Designing a minibinder against flagellin N-methylase

The target is a flagellin N-methylase from Bacteroidota, and the sequence used here may be just one domain of it.

Target sequence: MIDIEDIIVHYDIFKECFCCDLEKCKGICCVEGDSGAPIEVEEEIKIKQILPIIIDELTDEAKKTIEEHGVSMVDIDGDLTTSICGNTGPCVFIQTDENGIAYCVIEKYWEKGLIDFRKPISCHLYPLRISKYSTFEALNYHMWDICADARVLGKKLNLKIFQFLKEPLIRKYGEEWYEDLLVAANHFEEENKE

The starting design is an 89-residue minibinder that meets the target with two helices.

Starting sequence: GMTMKERIKEILREMIAELSFYIEMLLEMQEALQEEKEEAARKMKRGIDPEKNQRKIDEIREIQREIEVMLHAFYMIRKGLFEMLAALQ

Structure prediction before any mutation:
Amino acid sequence: MIDIEDIIVHYDIFKECFCCDLEKCKGICCVEGDSGAPIEVEEEIKIKQILPIIIDELTDEAKKTIEEHGVSMVDIDGDLTTSICGNTGPCVFIQTDENGIAYCVIEKYWEKGLIDFRKPISCHLYPLRISKYSTFEALNYHMWDICADARVLGKKLNLKIFQFLKEPLIRKYGEEWYEDLLVAANHFEEENKE
Amino acid sequence: GMTMKERIKEILREMIAELSFYIEMLLEMQEALQEEKEEAARKMKRGIDPEKNQRKIDEIREIQREIEVMLHAFYMIRKGLFEMLAALQ
Repeated sequence: MIDIEDIIVHYDIFKECFCCDLEKCKGICCVEGDSGAPIEVEEEIKIKQILPIIIDELTDEAKKTIEEHGVSMVDIDGDLTTSICGNTGPCVFIQTDENGIAYCVIEKYWEKGLIDFRKPISCHLYPLRISKYSTFEALNYHMWDICADARVLGKKLNLKIFQFLKEPLIRKYGEEWYEDLLVAANHFEEENKE
Repeated sequence: GMTMKERIKEILREMIAELSFYIEMLLEMQEALQEEKEEAARKMKRGIDPEKNQRKIDEIREIQREIEVMLHAFYMIRKGLFEMLAALQ
């Protein structure tokens, strides 16, 4: 492992390959979760602000859920998440396109330039998940069976996790932090050349 | 020959490596426990053995607290060792 400014980074991030293949996975990671997306209080505020702009594209079940419980809820660990439909259903912001591919409505509106919030940072960082401790954070690689096709495509492209996730890592930790990560990645490659 | 200063630096690097290994192992244990806790919570949402699964969640939380205490201690010691190594430059 290595730590950069009290962020612990496991070496899997430098050596494992990953690239989302939506044609094969159909966005299933957005549907198969057991809770909503983890969010910060600042993200909850932004989601409330954009809700009137995006609400008409949400499912009827999602609209009912938001009316009854709001855009957010608290998980079993006391952490703030986006609301889910029912007890196990998808995040209220998930919709399905005509090809059966799940997508985040928030991200769709962001891509169209209609809002200035892309999606929760936790969703943007996936397959990395953040574990927060009192004195540091850990970036953990979530090796989920449903993302097997992403690992195949990433390996074909020789695209490492830290490269695939450049944009969200910069969003979360800044450009200077990412430059330090690149230095660490280069040292890891030099030590493991065969 | 190696100076006493260089020998001290070598000892610090060995200690940092050992603590890094233990921190990694504890983080892996936390992730495994978190997955097990989330599975128990899913069973409770479905009404499957709710008292049993609540006890399992409570037991896992206690173990996770113990691991968190160890992680904090090892991380802070390792950080101090890095500071000592830097001061010897």

The site spans strands and loops. It includes the target's N-terminal stretch from Met1 to His10, loops around Asp34, Asp77 and Asn87, and the segment from Arg129 to His142.

All structures here are modeled, and every effect on binding is a prediction drawn from them, not a measurement. Each step makes several mutations in the binder and compares the variant with the parent sequence, meaning the best design so far. Residues belong to the binder unless identified as the target's.

1. Would valine in place of Leu71 and phenylalanine in place of Tyr75 change how well the binder holds the target? Result: Yes, it is predicted to bind more weakly, so the parent sequence stays. On the second helix, Tyr75 packs against the target's Asp6, Ile8 and Phe136 and hydrogen bonds to its Asp3 and Asp6. Phenylalanine keeps the packing but has no hydroxyl for those bonds. Val71 still reaches target Phe136 but loses target Tyr133. Either loss could contribute.

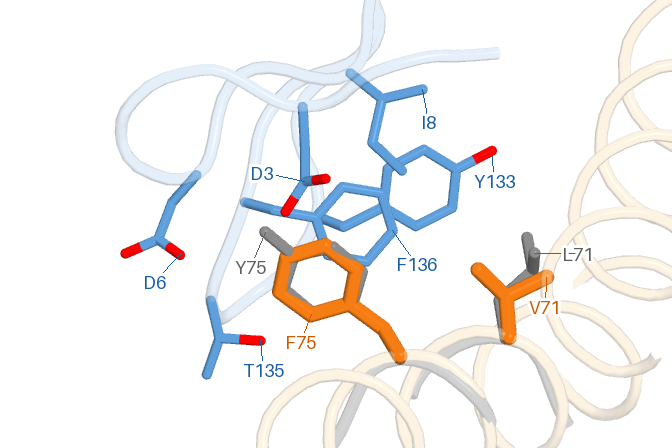
Phenylalanine in place of Tyr75 and valine in place of Leu71, with old side chains in gray, new ones in orange, and target residues including Asp3, Asp6, Tyr133 and Phe136 in blue. Only one of the repeated predictions is pictured each time, with dashes for its possible hydrogen bonds; some don't hold up in repeat predictions, and the text doesn't count them.

2. What would you expect from histidine in place of Arg46 and lysine in place of Arg61? Result: Expect roughly unchanged binding, and the parent sequence is kept. Arg46, on the first helix, has no consistent partner, whereas histidine rests against target Thr88. Lys61, on the second helix, preserves arginine's hydrogen bond to the backbone of target Ile76. Small losses elsewhere, including the bond from Tyr75 to target Asp3, may offset the new contact.

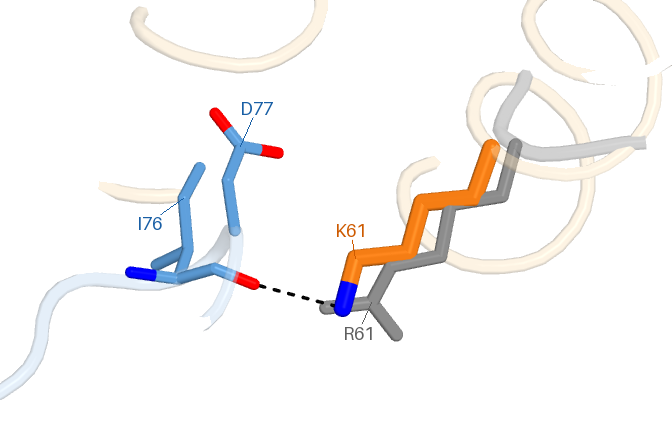
Lysine in place of Arg61, beside target Ile76 and Asp77.

3. Does the binder gain or lose affinity with glutamine in place of Glu35, asparagine in place of Lys45 and phenylalanine in place of Tyr75? Result: It loses predicted affinity, and the mutations are dropped. Gln35 exchanges a salt bridge with target Arg129 for packing on target His142. Lys45 hydrogen bonds to the backbone of the target's Asp34 and Asn87, a loop region that the shorter asparagine only grazes. Phe75 again gives up the hydroxyl's bonds, making it a suspect, though not a proven cause.

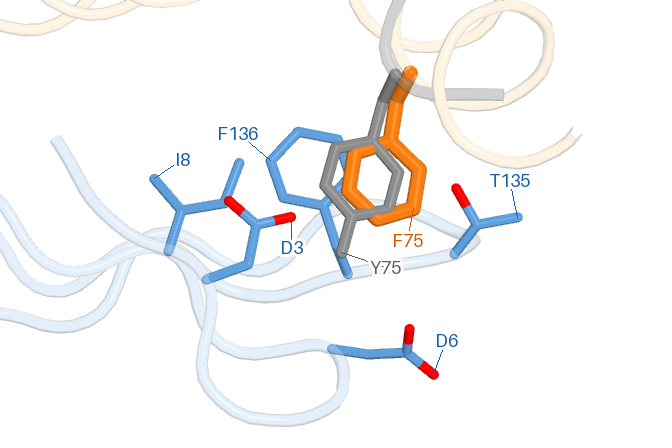
Phenylalanine in place of Tyr75, with target Asp3, Asp6, Ile8, Thr135 and Phe136.

4. Which way does affinity shift with arginine in place of Lys37, lysine in place of Arg42, glutamate in place of Lys45 and tyrosine in place of Arg61? Result: Sharply downward in the prediction, so the parent sequence stands. The variant has no reliable modeled position, leaving its contacts unknown. In the parent, Lys37 and Arg61 engage the target's Ile76 and Asp77 loop, while Arg42 and Lys45 engage its Asp34. Putting a negative charge at 45 and removing a positive one at 61 plausibly suits these acidic loops poorly.

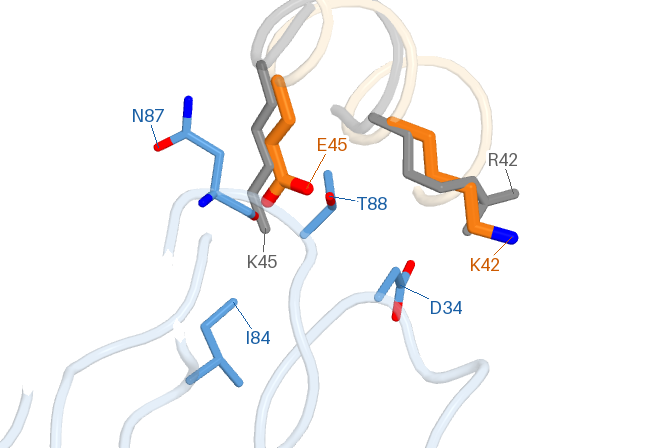
Glutamate in place of Lys45 and lysine in place of Arg42, overlaid on the parent's pose near target Asp34, Asn87 and Thr88.

5. Would leucine in place of Glu35 and alanine in place of Leu71 make any difference to binding? Result: Yes, the modeled binding is stronger, and this variant becomes the parent sequence. The contacts do not explain the gain. Leu35 gives up the salt bridge to target Arg129, and Ala71 only brushes the target's Tyr133 and Phe136, against which leucine packed. A smaller side chain at 71 might let the helix settle differently. In the new parent, Glu38 also pairs with target Arg129, which may make Glu35 dispensable.

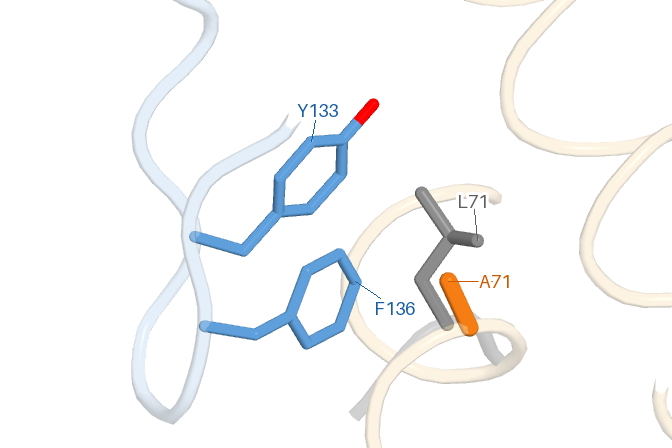
Alanine in place of Leu71, next to target Tyr133 and Phe136.

6. What should happen with proline in place of Glu38 and glutamine in place of Arg78? Result: Expect weaker binding, and neither mutation is carried forward. Pro38 touches target Asp34 but cannot form glutamate's salt bridge with target Arg129, and proline tends to disturb a helix. Arg78 packs on target Met1 and pairs with target Asp3, whereas glutamine finds no lasting contact. Losing charge pairs on both helices is a likely explanation.

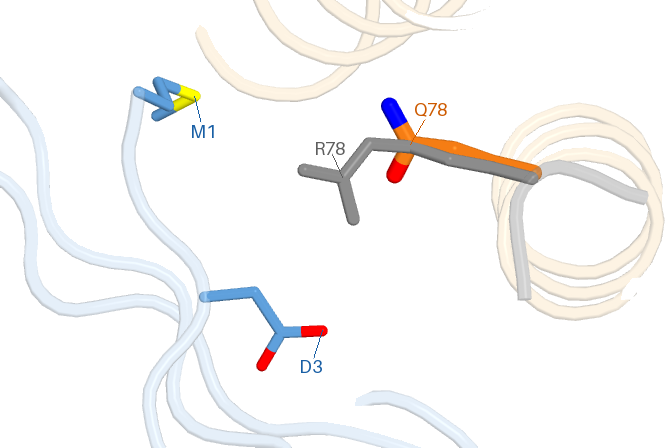
Glutamine in place of Arg78, near target Met1 and Asp3.

7. Is affinity gained or lost with aspartate in place of Glu24 and glutamate in place of Tyr75? Result: Much of the predicted affinity is lost, and the parent sequence remains. Asp24 still packs on target Met1, but its hydrogen bond goes to target His10 instead of the Met1 backbone. Glu75 keeps contact with target Phe136 while losing target Ile8 and the bonds to the target's aspartates. It also brings a negative charge close to target Asp3, probably the more damaging change.

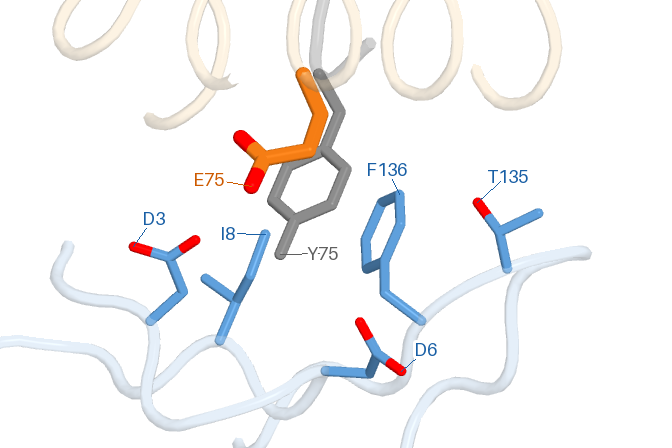
Glutamate in place of Tyr75, among target Asp3, Asp6, Ile8 and Phe136.

8. In which direction does affinity move with asparagine in place of Gln30, glutamate in place of Gln34, arginine in place of Lys45 and arginine in place of Phe82? Result: Upward; predicted affinity rises, and all four mutations enter the parent sequence. Asn30 hydrogen bonds to target Tyr133, which glutamine scarcely met. Arg45 keeps the bond to the backbone of target Asp34 and adds packing on that residue and target Asn87. Arg82 forms a salt bridge with target Asp3, where phenylalanine had no regular partner. Glu34 looks unfavorable, trading a hydrogen bond to target Asp77 for a nearby like charge, but Arg61 now pairs with that aspartate. No single mutation can be credited.

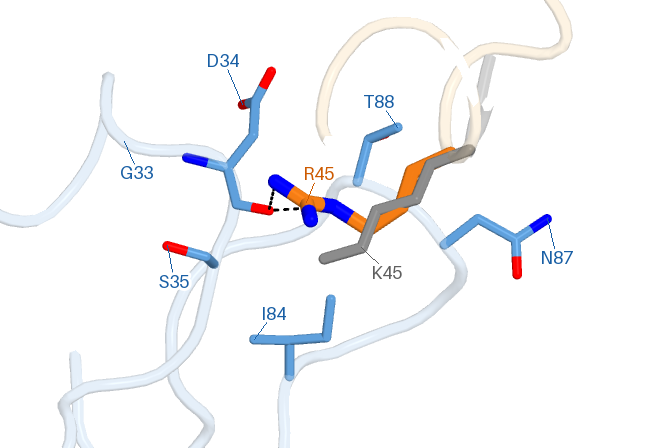
Arginine in place of Lys45, alongside target Asp34, Ser35 and Asn87.

9. Would the binder behave differently with arginine in place of Glu31, alanine in place of Arg46 and arginine in place of Tyr75? Result: Yes, it is predicted to bind far more weakly, and the variant is set aside. Its placement is too uncertain to read contacts from. In the parent, Glu31 pairs with target Arg129 and hydrogen bonds to target Ser131, so arginine here could be repelled. The mutations also remove Arg46's salt bridge to target Asp34 and the Tyr75 ring that lies against the target's Ile8 and Phe136.

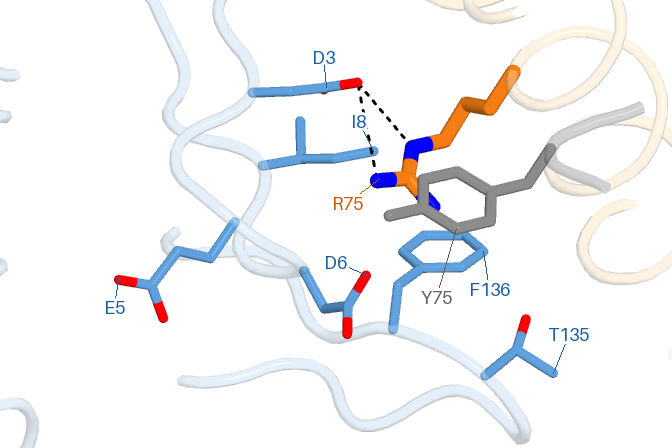
Arginine in place of Tyr75, shown with target Asp3, Asp6, Ile8 and Phe136.

10. What would you expect of glutamine in place of Arg46 and tyrosine in place of Arg61? Result: Expect weaker binding, so the parent sequence is retained. Gln46 loses the salt bridge to target Asp34 and hardly reaches target Thr88. Tyr61 makes no stable contact, whereas arginine bonded to the backbone of target Ile76 and paired with target Asp77. Lys37 lets go of that aspartate too, so a looser grip on this loop may account for the drop.

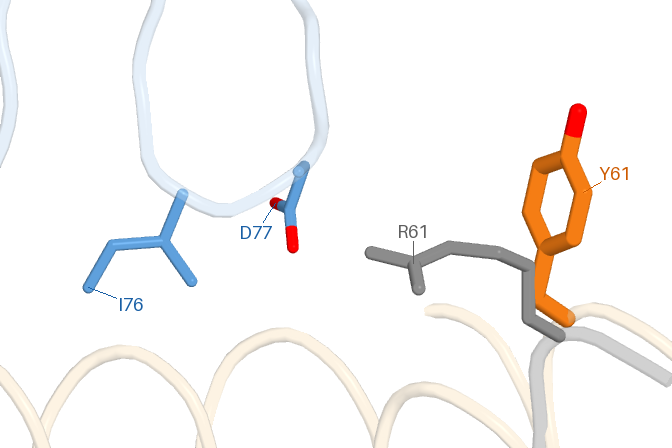
Tyrosine in place of Arg61, near target Ile76 and Asp77.

11. Does affinity grow or shrink with histidine in place of Arg46, alanine in place of Glu51 and valine in place of His72? Result: It grows in the model, and this variant is the new parent sequence. His46 swaps the salt bridge with target Asp34 for packing on target Thr88. Position 51 has no steady contact before or after. Val72 gives up hydrogen bonds to the target's Ser134 and Thr135 and packs on its Tyr133. Because His46 was part of a neutral variant in step 2, this nonpolar contact is an appealing explanation, but it is not tested alone.

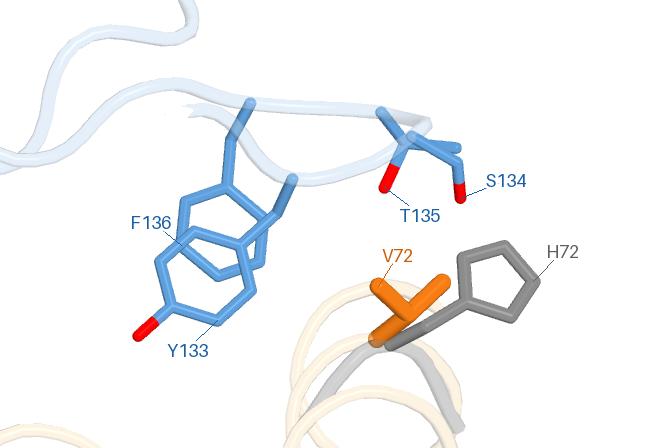
Valine in place of His72, with target Tyr133, Ser134 and Thr135.

12. Where does affinity go with glutamate in place of Ala71 and glutamine in place of Met76? Result: Steeply downward, by prediction, and the parent sequence holds. The local contacts hardly explain this. Glu71 keeps the packing on target Tyr133 and adds a hydrogen bond to it, while Gln76 touches target Thr135 as methionine did. Leu27, however, loses target Phe136. A larger, charged side chain at 71 may be costly to bury beside these aromatic rings.

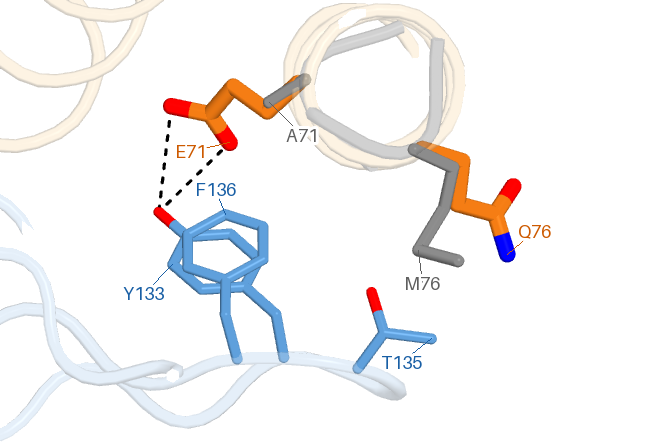
Glutamate in place of Ala71 and glutamine in place of Met76, beside target Tyr133, Thr135 and Phe136.

13. Would binding change with glutamine in place of Glu24, glutamate in place of Arg42, glutamate in place of Gln54 and glutamine in place of Ala71? Result: Yes, it is predicted to be much weaker, and none of the mutations is kept. Gln24 adds a bond to the backbone of target Met1, and position 54 stays without a regular partner. Glu42 sets a negative charge against target Asp34, where arginine had packed. Gln71 spreads from target Tyr133 onto target Phe136, while Leu27 again loses that phenylalanine and Asn30 loses its bond to the tyrosine. Repulsion at 42 and a poor polar fit at 71 are both plausible causes.

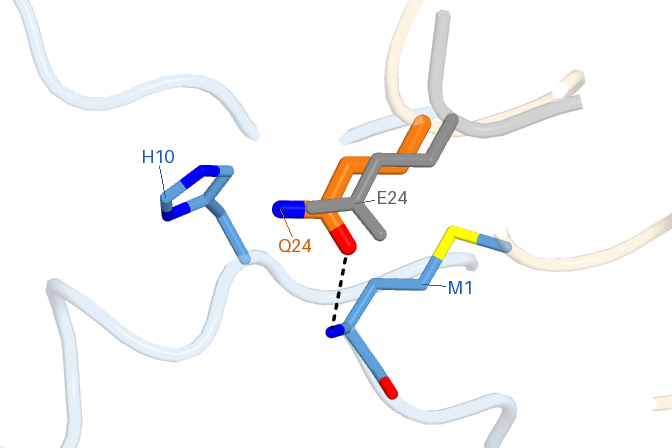
Glutamine in place of Glu24, near target Met1 and His10.

14. What would you anticipate from valine in place of Leu27, histidine in place of Arg42, serine in place of Met76 and serine in place of Arg82? Result: Expect about the same binding, with the parent sequence left as it is. Val27 loses target Ile8 but keeps the target's Tyr133 and Phe136. His42 still packs on target Asp34 and adds a hydrogen bond to it. The serines forfeit Met76's contact with target Thr135 and Arg82's salt bridge with target Asp3. Either those contacts matter little, or gains such as Glu28 packing on target His10 compensate.

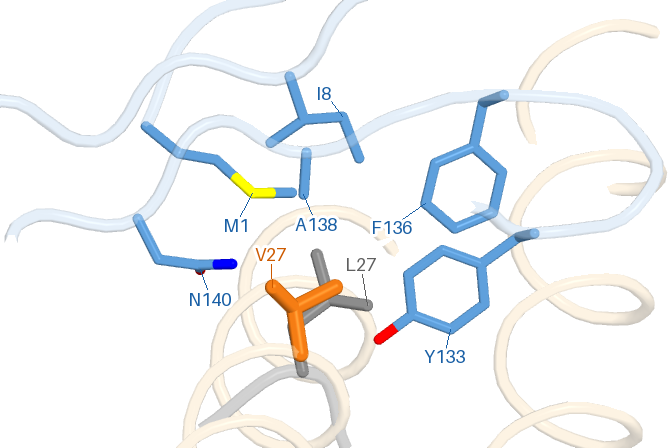
Valine in place of Leu27, facing target Ile8, Tyr133 and Phe136.

15. Does the binder gain or lose affinity with asparagine in place of Ser20, lysine in place of Arg61 and leucine in place of Glu68? Result: It loses predicted affinity, and the parent sequence is unchanged. Ser20's faint contact with target Met1 disappears, and Leu68 packs on target Tyr133 as glutamate did. Lys61 still touches target Asp77 but loses the salt bridge and the backbone bonds to the target's Ile76 and Asp77. Lysine was tolerated in step 2, when Arg61 bonded only to the Ile76 backbone, so arginine may matter more now that it holds the loop more fully.

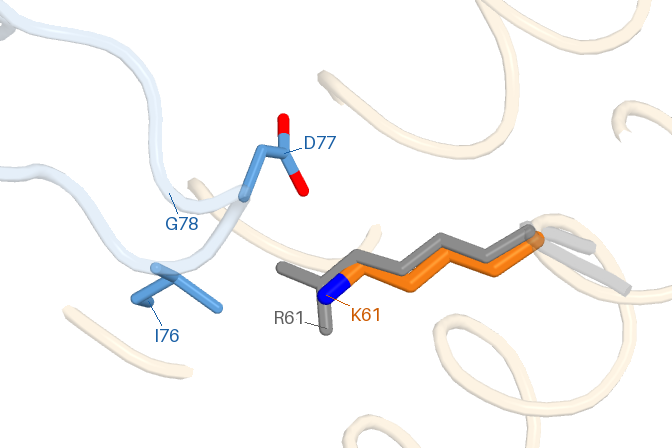
Lysine in place of Arg61, alongside target Ile76, Asp77 and Gly78.

The best design overall is the one from step 11, which also carries the mutations of steps 5 and 8. Its interface is modeled with confidence, and it is predicted to bind far better than the starting design.

Final sequence: GMTMKERIKEILREMIAELSFYIEMLLEMNEALELEKEEAARKMRHGIDPAKNQRKIDEIREIQREIEVMAVAFYMIRKGLREMLAALQ

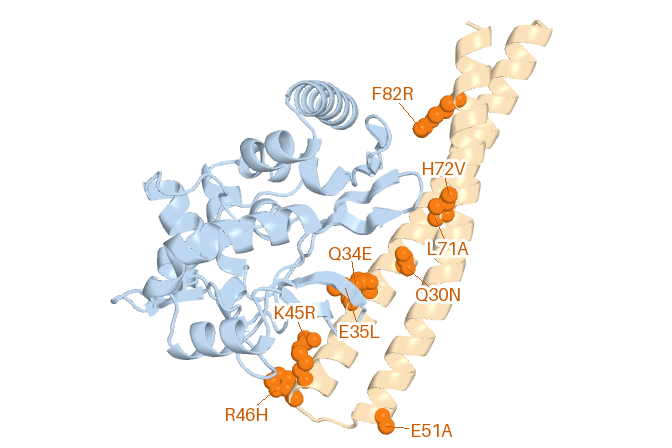
The whole final complex, with the target in pale blue, the binder in pale orange and side chains that differ from the start as orange spheres.

What does this target want from a binder? Since no mutation is tested alone, these preferences are inferences. Against the target's Ile8, Tyr133 and Phe136, the predictions favor nonpolar packing from leucine or valine at 27, alanine at 71 and valine at 72, with Asn30 bonding to the tyrosine. They favor tyrosine at 75, whose ring joins that patch while its hydroxyl reaches target Asp6. Every variant that replaces it fares worse.

Around the patch, the predictions favor complementary charges. Glu31 and Glu38 pair with target Arg129, Arg61 holds the target's Asp77 loop, and long, positive Arg45 reaches its Asp34 backbone. Arg78 and Lys79 meet the target's Asp3 and Asp6, while Arg82 appears more expendable. Leucine at 35 and histidine at 46 add packing on the target's His142 and Thr88.

The predictions argue against acidic side chains at 42, 45 or 75, larger polar ones at 71, arginine at 31, proline at 38 and tyrosine at 61. A promising contact is no guarantee, since Glu71 adds a hydrogen bond in a variant predicted to bind far more weakly.